User: The target is a tail terminator from Coriobacteriia, possibly just one domain of it: MVTFKEARDELYRRMAKVAEGFADLYPGVQAPKVYDGFPTSEPPFYIAVDSIVDTATMGGRAVPGAGKLDFTIHVLCFARHSDQATASATLLAYVDAVFNAVMADQRLAMSVDNSFPSIEAAGASGDSSKYHMAAASVGVQCSVFAKCPQKFREVMQ

The starting design is a 65-residue minibinder: DYVEELLEEFAKVATSPAAKRELDFLKRQYNRPREDNGGELTDSDKQFLESFLKQAIEVYKRKNQ

Computed backbone of the complex, before any changes:
């Protein structure tokens, strides 16, 4: 079964739950706001889970109407603070949280066969007046052996 | 200017909606109002944008293959 929406929604749900419990998971670290989709403005502390998946391909067909489906769910982590060390440490905690949320169940509640997080880009900056930021883009690489559900075939008849 | 060249390069490989949203994020950082350095990008800003863009360009070049 093709599971783009289920996999994406599960990752979002996990990040929202992590943010709710953030004080227990990362004591002393500012909890992020978790966005469903990328924001168009810049709040100071966030994790955004993209509203759609990226680069969906199908390969390795074993039977008609089935194959290995690969896709990426993108996550953007951002922290801004008047202190550079705090911005950087906060950003790393957000990246850790994304990695841990995926590693807790790499099947994303049975929506995929496997998922693997990786940092695709990261960095930090600031001006001399105490505006410091750090950001990272995390790609969650998902794979699933997808087969057309019988119910879908029945509807098309 | 080098950052602007990298932004243009990324725009060429940012064919997916996800890549375009990442480009928008980077443009916001590039265009963020600055009170220091005469309103210009600091060396720290340039380093961030250059590094982030180079990494992103490489990722999306591979995905477009």
């Amino acid at each position: 079964m093709v599971t783009f929406k289920e996999a994406r929604d599960e990752l979002y749900r996990r990040m929202a739950k992590v943010a709710e419990g953030f004080a227990d998971l990362y004591p002393g670290v500012q909890a992020p706001k978790v966005y469903d989709g990328f924001p168009t403005s810049e709040p100071p502390f966030y994790i955004a889970v993209d509203s759609i998946v990226d680069t969906a391909t199908m390969g390795g067909r074993a039977v008609p109407g089935a194959g290995k489906l690969d896709f990426t769910i993108h996550v953007l982590c951002f922290a801004r603070h008047s202190d550079q060390a705090t911005a950087s440490a906060t950003l790393l905690a957000y990246v850790d949280a994304v990695f841990n949320a995926v590693m807790a169940d790499q099947r994303l509640a049975m929506s995929v066969d496997n998922s693997f997080p990786s940092i695709e880009a990261a960095g930090a900056s600031g001006d001399s007046s105490k505006y410091h930021m750090a950001a990272a883009s995390v790609g969650v690489q998902c794979s699933v052996f997808a087969k057309c559900p019988q119910k879908f075939r029945e509807v098309m008849q | 200017d080098y950052v602007e060249e990298l932004l243009e390069e990324f725009a060429k490989v940012a064919t997916s909606p996800a890549a375009k949203r990442e480009l928008d994020f980077l443009k916001r950082q590039y265009n963020r109002p600055r009170e220091d350095n005469g309103g210009e990008l600091t060396d720290s800003d340039k380093q961030f944008l250059e590094s982030f863009l180079k990494q992103a360009i490489e990722v999306y070049k591979r995905k477009n293959q």

Where do they meet?

Advisor: The binder's second and third helices lie across target strands and their neighboring loops. Binder Phe25 rests against target Leu76, Phe78 and Ala135, while binder Phe48 and Phe52 cover a patch rich in alanine and glycine. Binder Arg21, Arg28 and Lys63 form salt bridges with target Asp50, Glu42 and Asp54, respectively. All structures and binding effects here are computed, not measured.

User: Each step changes the best binder so far, the template. What do F25R, R34N and Q55D do?

Advisor: Predicted affinity falls sharply, and no reliable pose emerges. Arg25 would put a charge where the phenyl ring meets target Leu76 and Phe78, a plausible cause. Binder Gln55's hydrogen bond to the target Ala122 backbone is also at stake, whereas binder Arg34 has no lasting contact to lose.

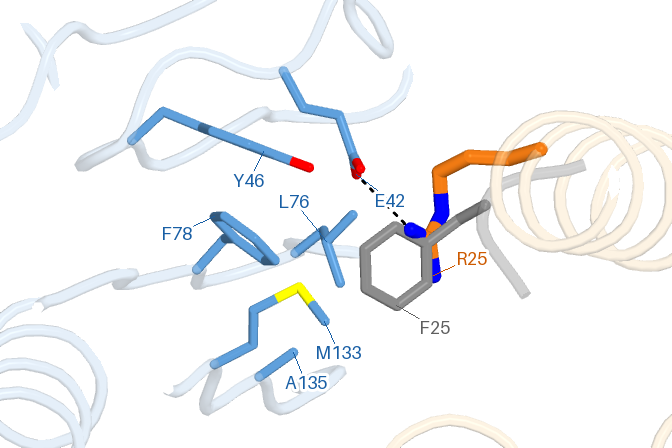
F25R near target Leu76, Phe78 and Ala135, with the old side chain gray, the new one orange and target residues blue. Throughout, dashed lines are the polar contacts of just the one model drawn; the text follows the consensus of the predictions, so the two can differ.

User: What about P17V, E22Q and T42Y?

Advisor: The variant scores far below the template. Binder Val17 and Tyr42 keep the old contacts with target Ile52 and Asp127. Binder Gln22 replaces a likely repulsion from target Glu120 with hydrogen bonds to it and Ser137. These contacts don't explain the drop.

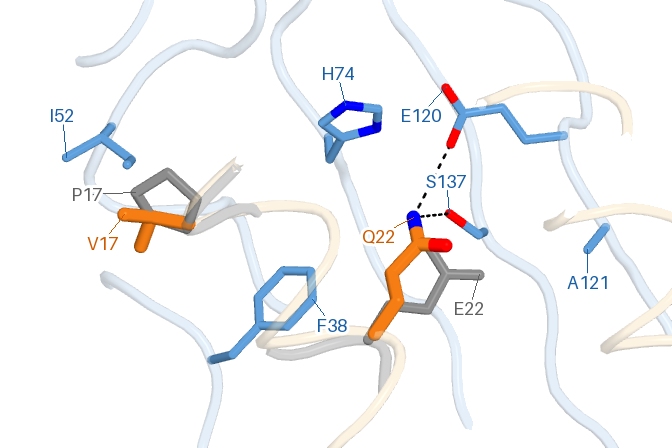
E22Q and P17V with target Ile52, Glu120 and Ser137.

User: And E22D, D36E and F48K?

Advisor: They are strongly disfavored by the calculation, which cannot place the binder with confidence. Binder positions 22 and 36 stay acidic, where the template already faces target Glu120 and Asp127. Lys48 probably matters more, putting a charge where a ring covers target Gly123, Ala124 and Met133.

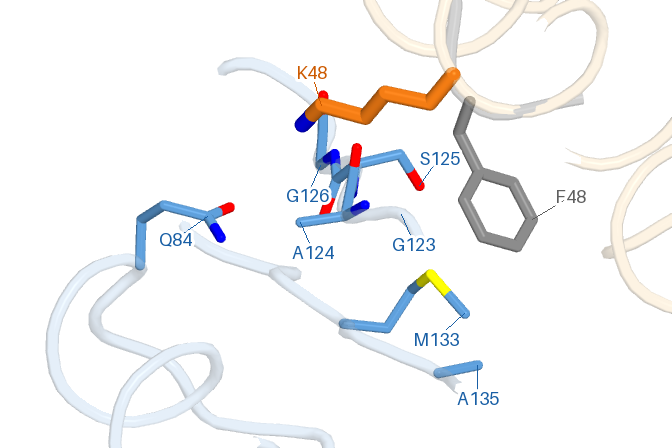
F48K, laid onto the template's pose, beside target Gly123, Ala124 and Met133.

User: How do S44G, Q55K and K63A fare?

Advisor: Predicted affinity decreases greatly. Binder Gly44 loses serine's hydrogen bond to target Gly126, and Lys55 loses glutamine's to target Ala122. Ala63 merely rests on target Thr55, giving up salt bridges to Asp54 and Glu120. The loss of these polar anchors may add up.

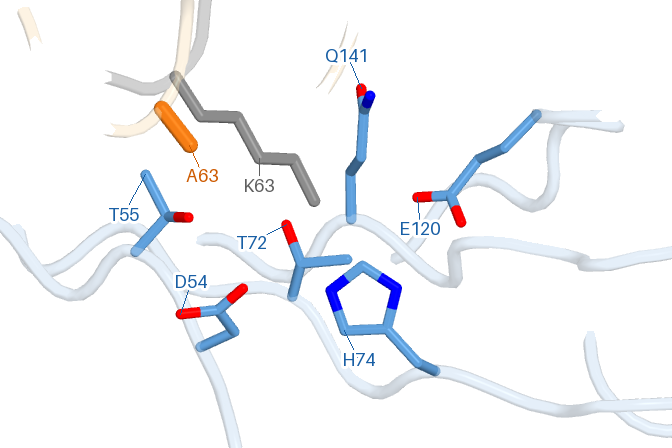
K63A near target Asp54, His74 and Glu120.

User: Suppose S44G comes with T42S and V59H.

Advisor: The variant scores about level with the template, which is kept. Binder Ser42 loses threonine's contact with target Asp127, but the Gly44 backbone hydrogen-bonds to target Gly126 and Ser128, perhaps compensating. Binder His59 lies against target Glu120 as valine does.

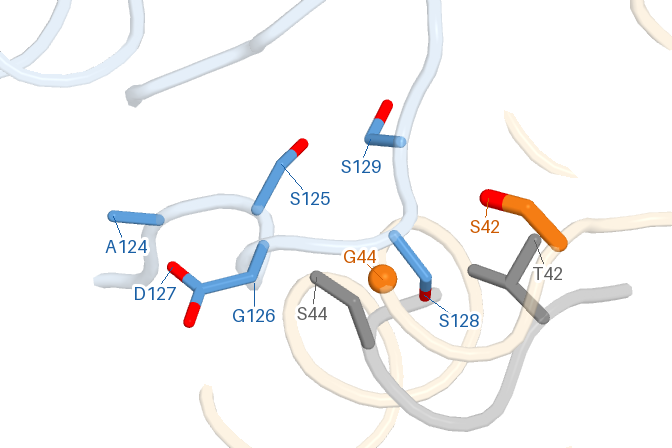
S44G and T42S along the target loop from Ser125 to Ser129.

User: What happens with D36E, Q55K and K63A?

Advisor: They are predicted to destabilize the complex severely. Binder Glu36 loses aspartate's hold on target Ser129, Lys55 again lacks the bond to target Ala122, and Ala63 makes no lasting contact. Both steps containing Q55K and K63A fall steeply, which implicates the pair without separating them.

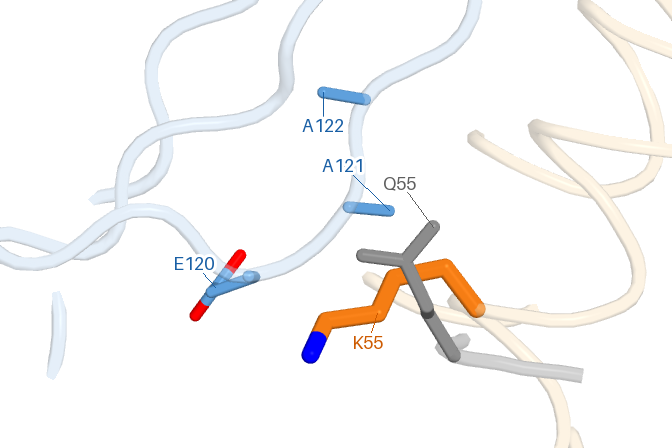
Q55K beside target Glu120, Ala121 and Ala122.

User: And Q29Y, F52Y and K63L?

Advisor: Predicted affinity falls a long way, with no dependable pose. Binder Tyr52 adds a hydroxyl that may find little room among target Ala121, Ala122 and Ala135. Leu63 cannot form salt bridges, and Tyr29 replaces a glutamine bonded to target Glu42, so any of them could contribute.

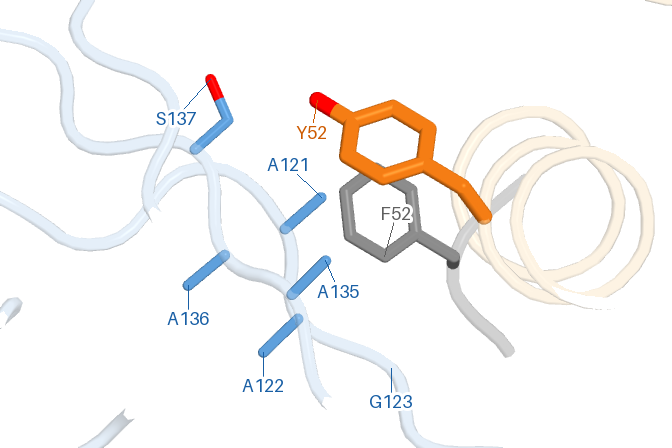
F52Y over target Ala121, Ala122, Ala135 and Ala136.

User: What do E22I, S44G and V59H give?

Advisor: Predicted affinity rises, and this becomes the template. Binder Ile22 removes the negative charge near target Glu120 and packs against target Phe38. Gly44 only grazes the target loop, and His59 stays on target Glu120. Those two changes leave the prediction level when paired with T42S, so Ile22's nonpolar contact is the likeliest source of the gain, though it isn't tested alone.

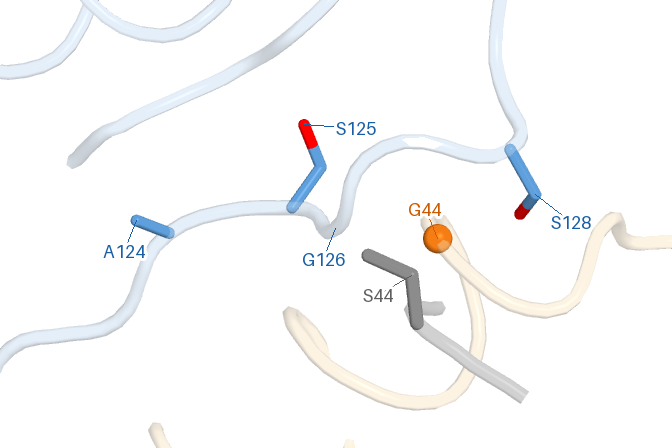
S44G next to target Ser125, Gly126 and Ser128.

User: From there, what about P17M, F52E and Y60N?

Advisor: The calculation heavily disfavors them and settles on no clear pose. Binder Glu52 would put a carboxylate on the target's alanine patch, which offers no positive partner. Met17 alters the contact with target Ile52, while Asn60 replaces a tyrosine that scarcely reaches the target.

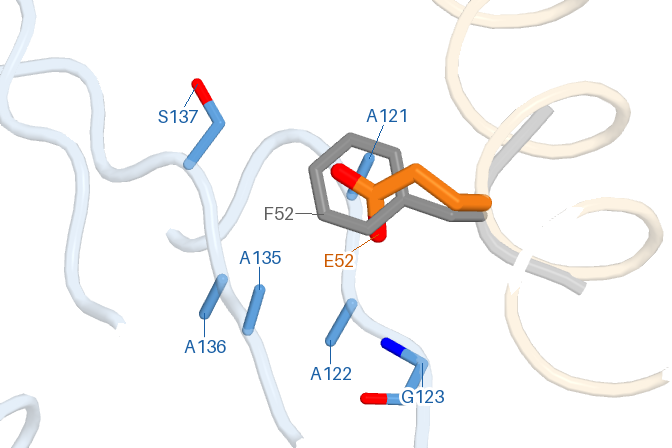
F52E, laid onto the template's pose, over target Ala121, Ala122 and Ala135.

User: And G44S, Q55S and K63R?

Advisor: Predicted affinity is essentially unchanged, so the template stays. Binder Ser44 gains hydrogen bonds to the target loop at Ser125, Gly126 and Ser128. Ser55 preserves the bond to target Ala122, and Arg63 the salt bridge to target Asp54. These two positions seem to tolerate substitutes that do the same job.

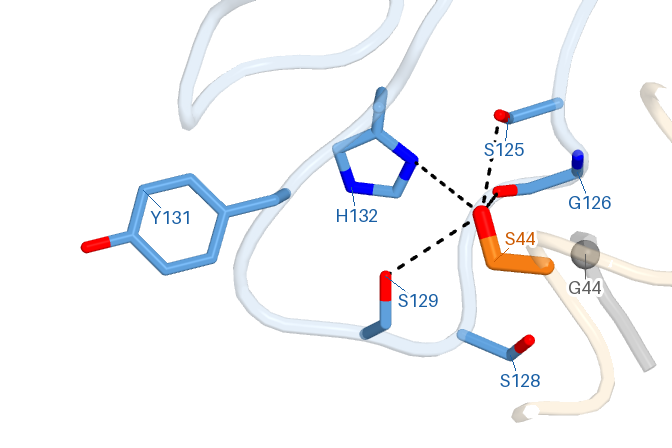
G44S with target Ser125, Gly126 and Ser128.

User: How about R21K, I22T and R32W?

Advisor: This variant scores far below the template. Binder Lys21 keeps the salt bridge to target Asp50 but loses arginine's packing on Ile52, and Thr22 hardly reaches target Phe38. Binder Trp32 gains contact with target Glu42 and Arg80, apparently too little to offset the thinner nonpolar packing.

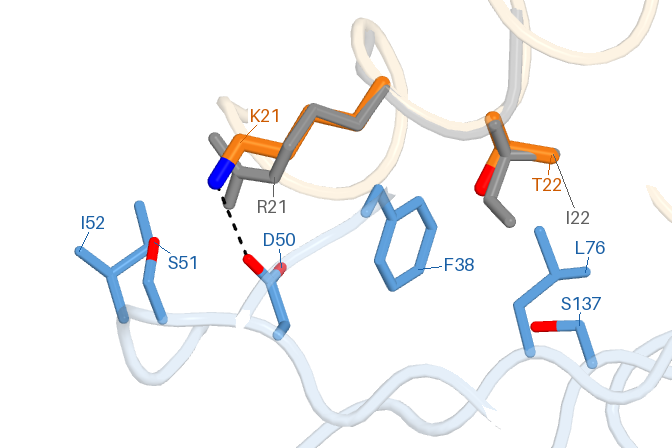
R21K and I22T near target Phe38, Asp50 and Ile52.

User: What do T15I, P33A and L49F do?

Advisor: They are favored by the calculation and carried into the template. None of the old residues has a steady target contact. Now binder Phe49 packs against target Met133, Ala33 brushes it, and Ile15 remains uninvolved. Aromatic rings suit methionine, and removing a proline may steady the second helix, but the credit cannot be divided.

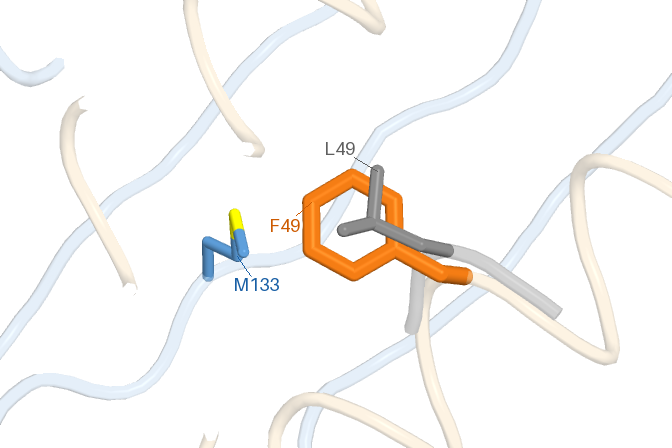
L49F beside target Met133.

User: And R21Q, A33M and F52V?

Advisor: Predicted affinity decreases steeply. Binder Gln21 trades the salt bridge with target Asp50 for a hydrogen bond and leaves Ile52. Binder Val52 touches only target Gly123, uncovering the alanines beneath the former ring. Met33 does reach target Met133, but those losses probably outweigh it.

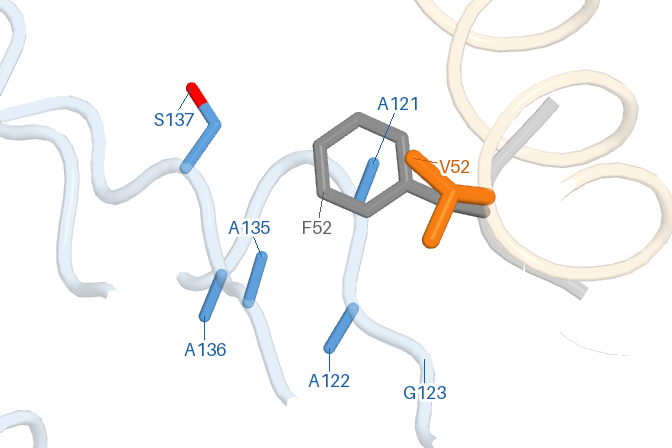
F52V over target Ala121, Gly123 and Ala135.

User: What is the effect of A18K, D45F and H59N?

Advisor: They are predicted to destabilize the complex greatly. Binder Lys18 adds a salt bridge to target Glu120, while Asn59 nearly loses touch with that residue. Binder Phe45 packs against target Tyr131 and Met133 but forfeits aspartate's hydrogen bonds to Ser125 and Ser129. That serine-rich loop may need a polar partner.

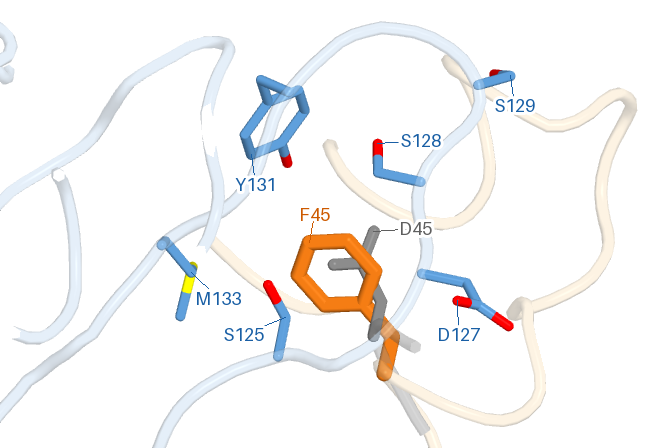
D45F among target Ser125, Ser129, Tyr131 and Met133.

User: What about R21L, F48L and F49S?

Advisor: Predicted affinity falls drastically, and the binder's placement becomes uncertain. The changes remove both rings that contact target Met133 and the charge that pairs with target Asp50. Leu48 is still hydrophobic, but may cover the flat strand surface less well.

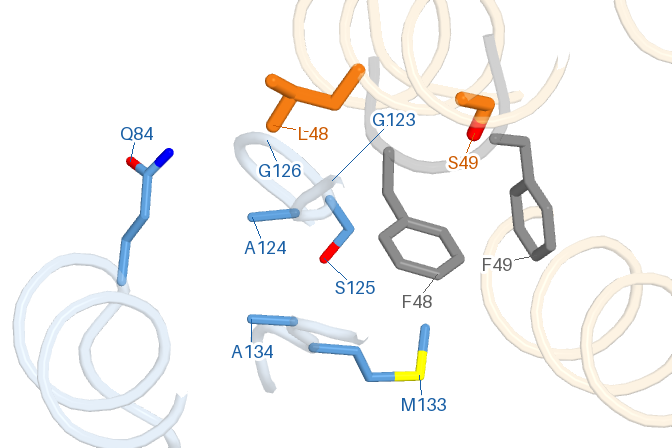
F48L and F49S near target Gly123, Ala124 and Met133.

User: And R21F, R32Q and F48W?

Advisor: They are strongly disfavored by the calculation, again without a trustworthy pose. Gln32 would relieve a like-charge pairing with target Arg80, but Phe21 cannot form the salt bridge to target Asp50, and Trp48 may be too bulky for phenylalanine's place.

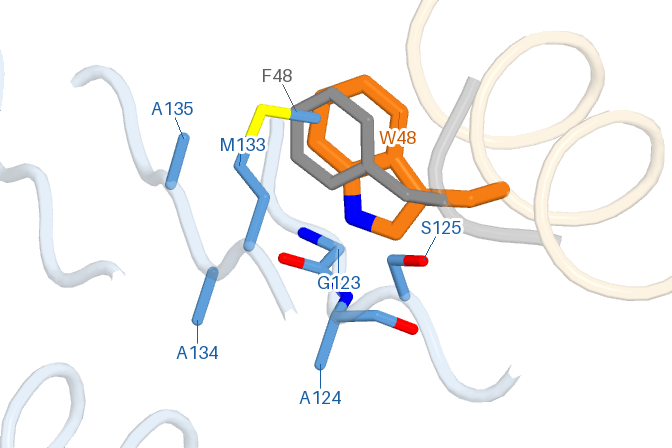
F48W over target Gly123, Met133 and Ala135.

User: Which design comes out best?

Advisor: The template carrying E22I, S44G, V59H, T15I, P33A and L49F. It scores far above the starting design, with a confidently predicted interface.

Its sequence is: DYVEELLEEFAKVAISPAAKRILDFLKRQYNRAREDNGGELTDGDKQFFESFLKQAIEHYKRKNQ

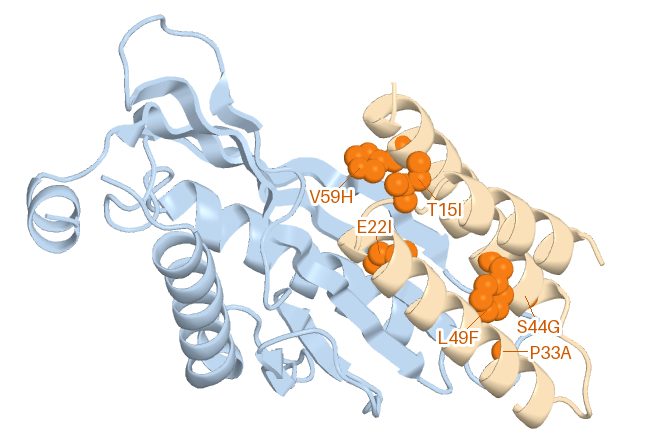
The final complex, with the target pale blue, the binder pale orange and the side chains that differ from the start as orange spheres.

User: So what does this target want from a binder?

Advisor: The predictions favor a core of phenylalanines: binder position 25 against target Leu76 and Phe78, 48 and 52 over the alanine-rich strands, and 49 on Met133. They also favor a nonpolar residue such as isoleucine at binder position 22, against target Phe38.

Around that core, the favored binder has Arg21 paired with target Asp50, Asp45 bonded to the serine-rich loop, glutamine or serine at 55 bonded to the target Ala122 backbone, and lysine or arginine at 63 facing target Asp54. Glycine and serine both appear acceptable at 44.

The predictions argue against charging or resizing the rings at 25, 48 and 52, replacing Arg21, or removing those polar anchors, even when new contacts appear elsewhere. Because the changes always come in groups, each preference is an inference.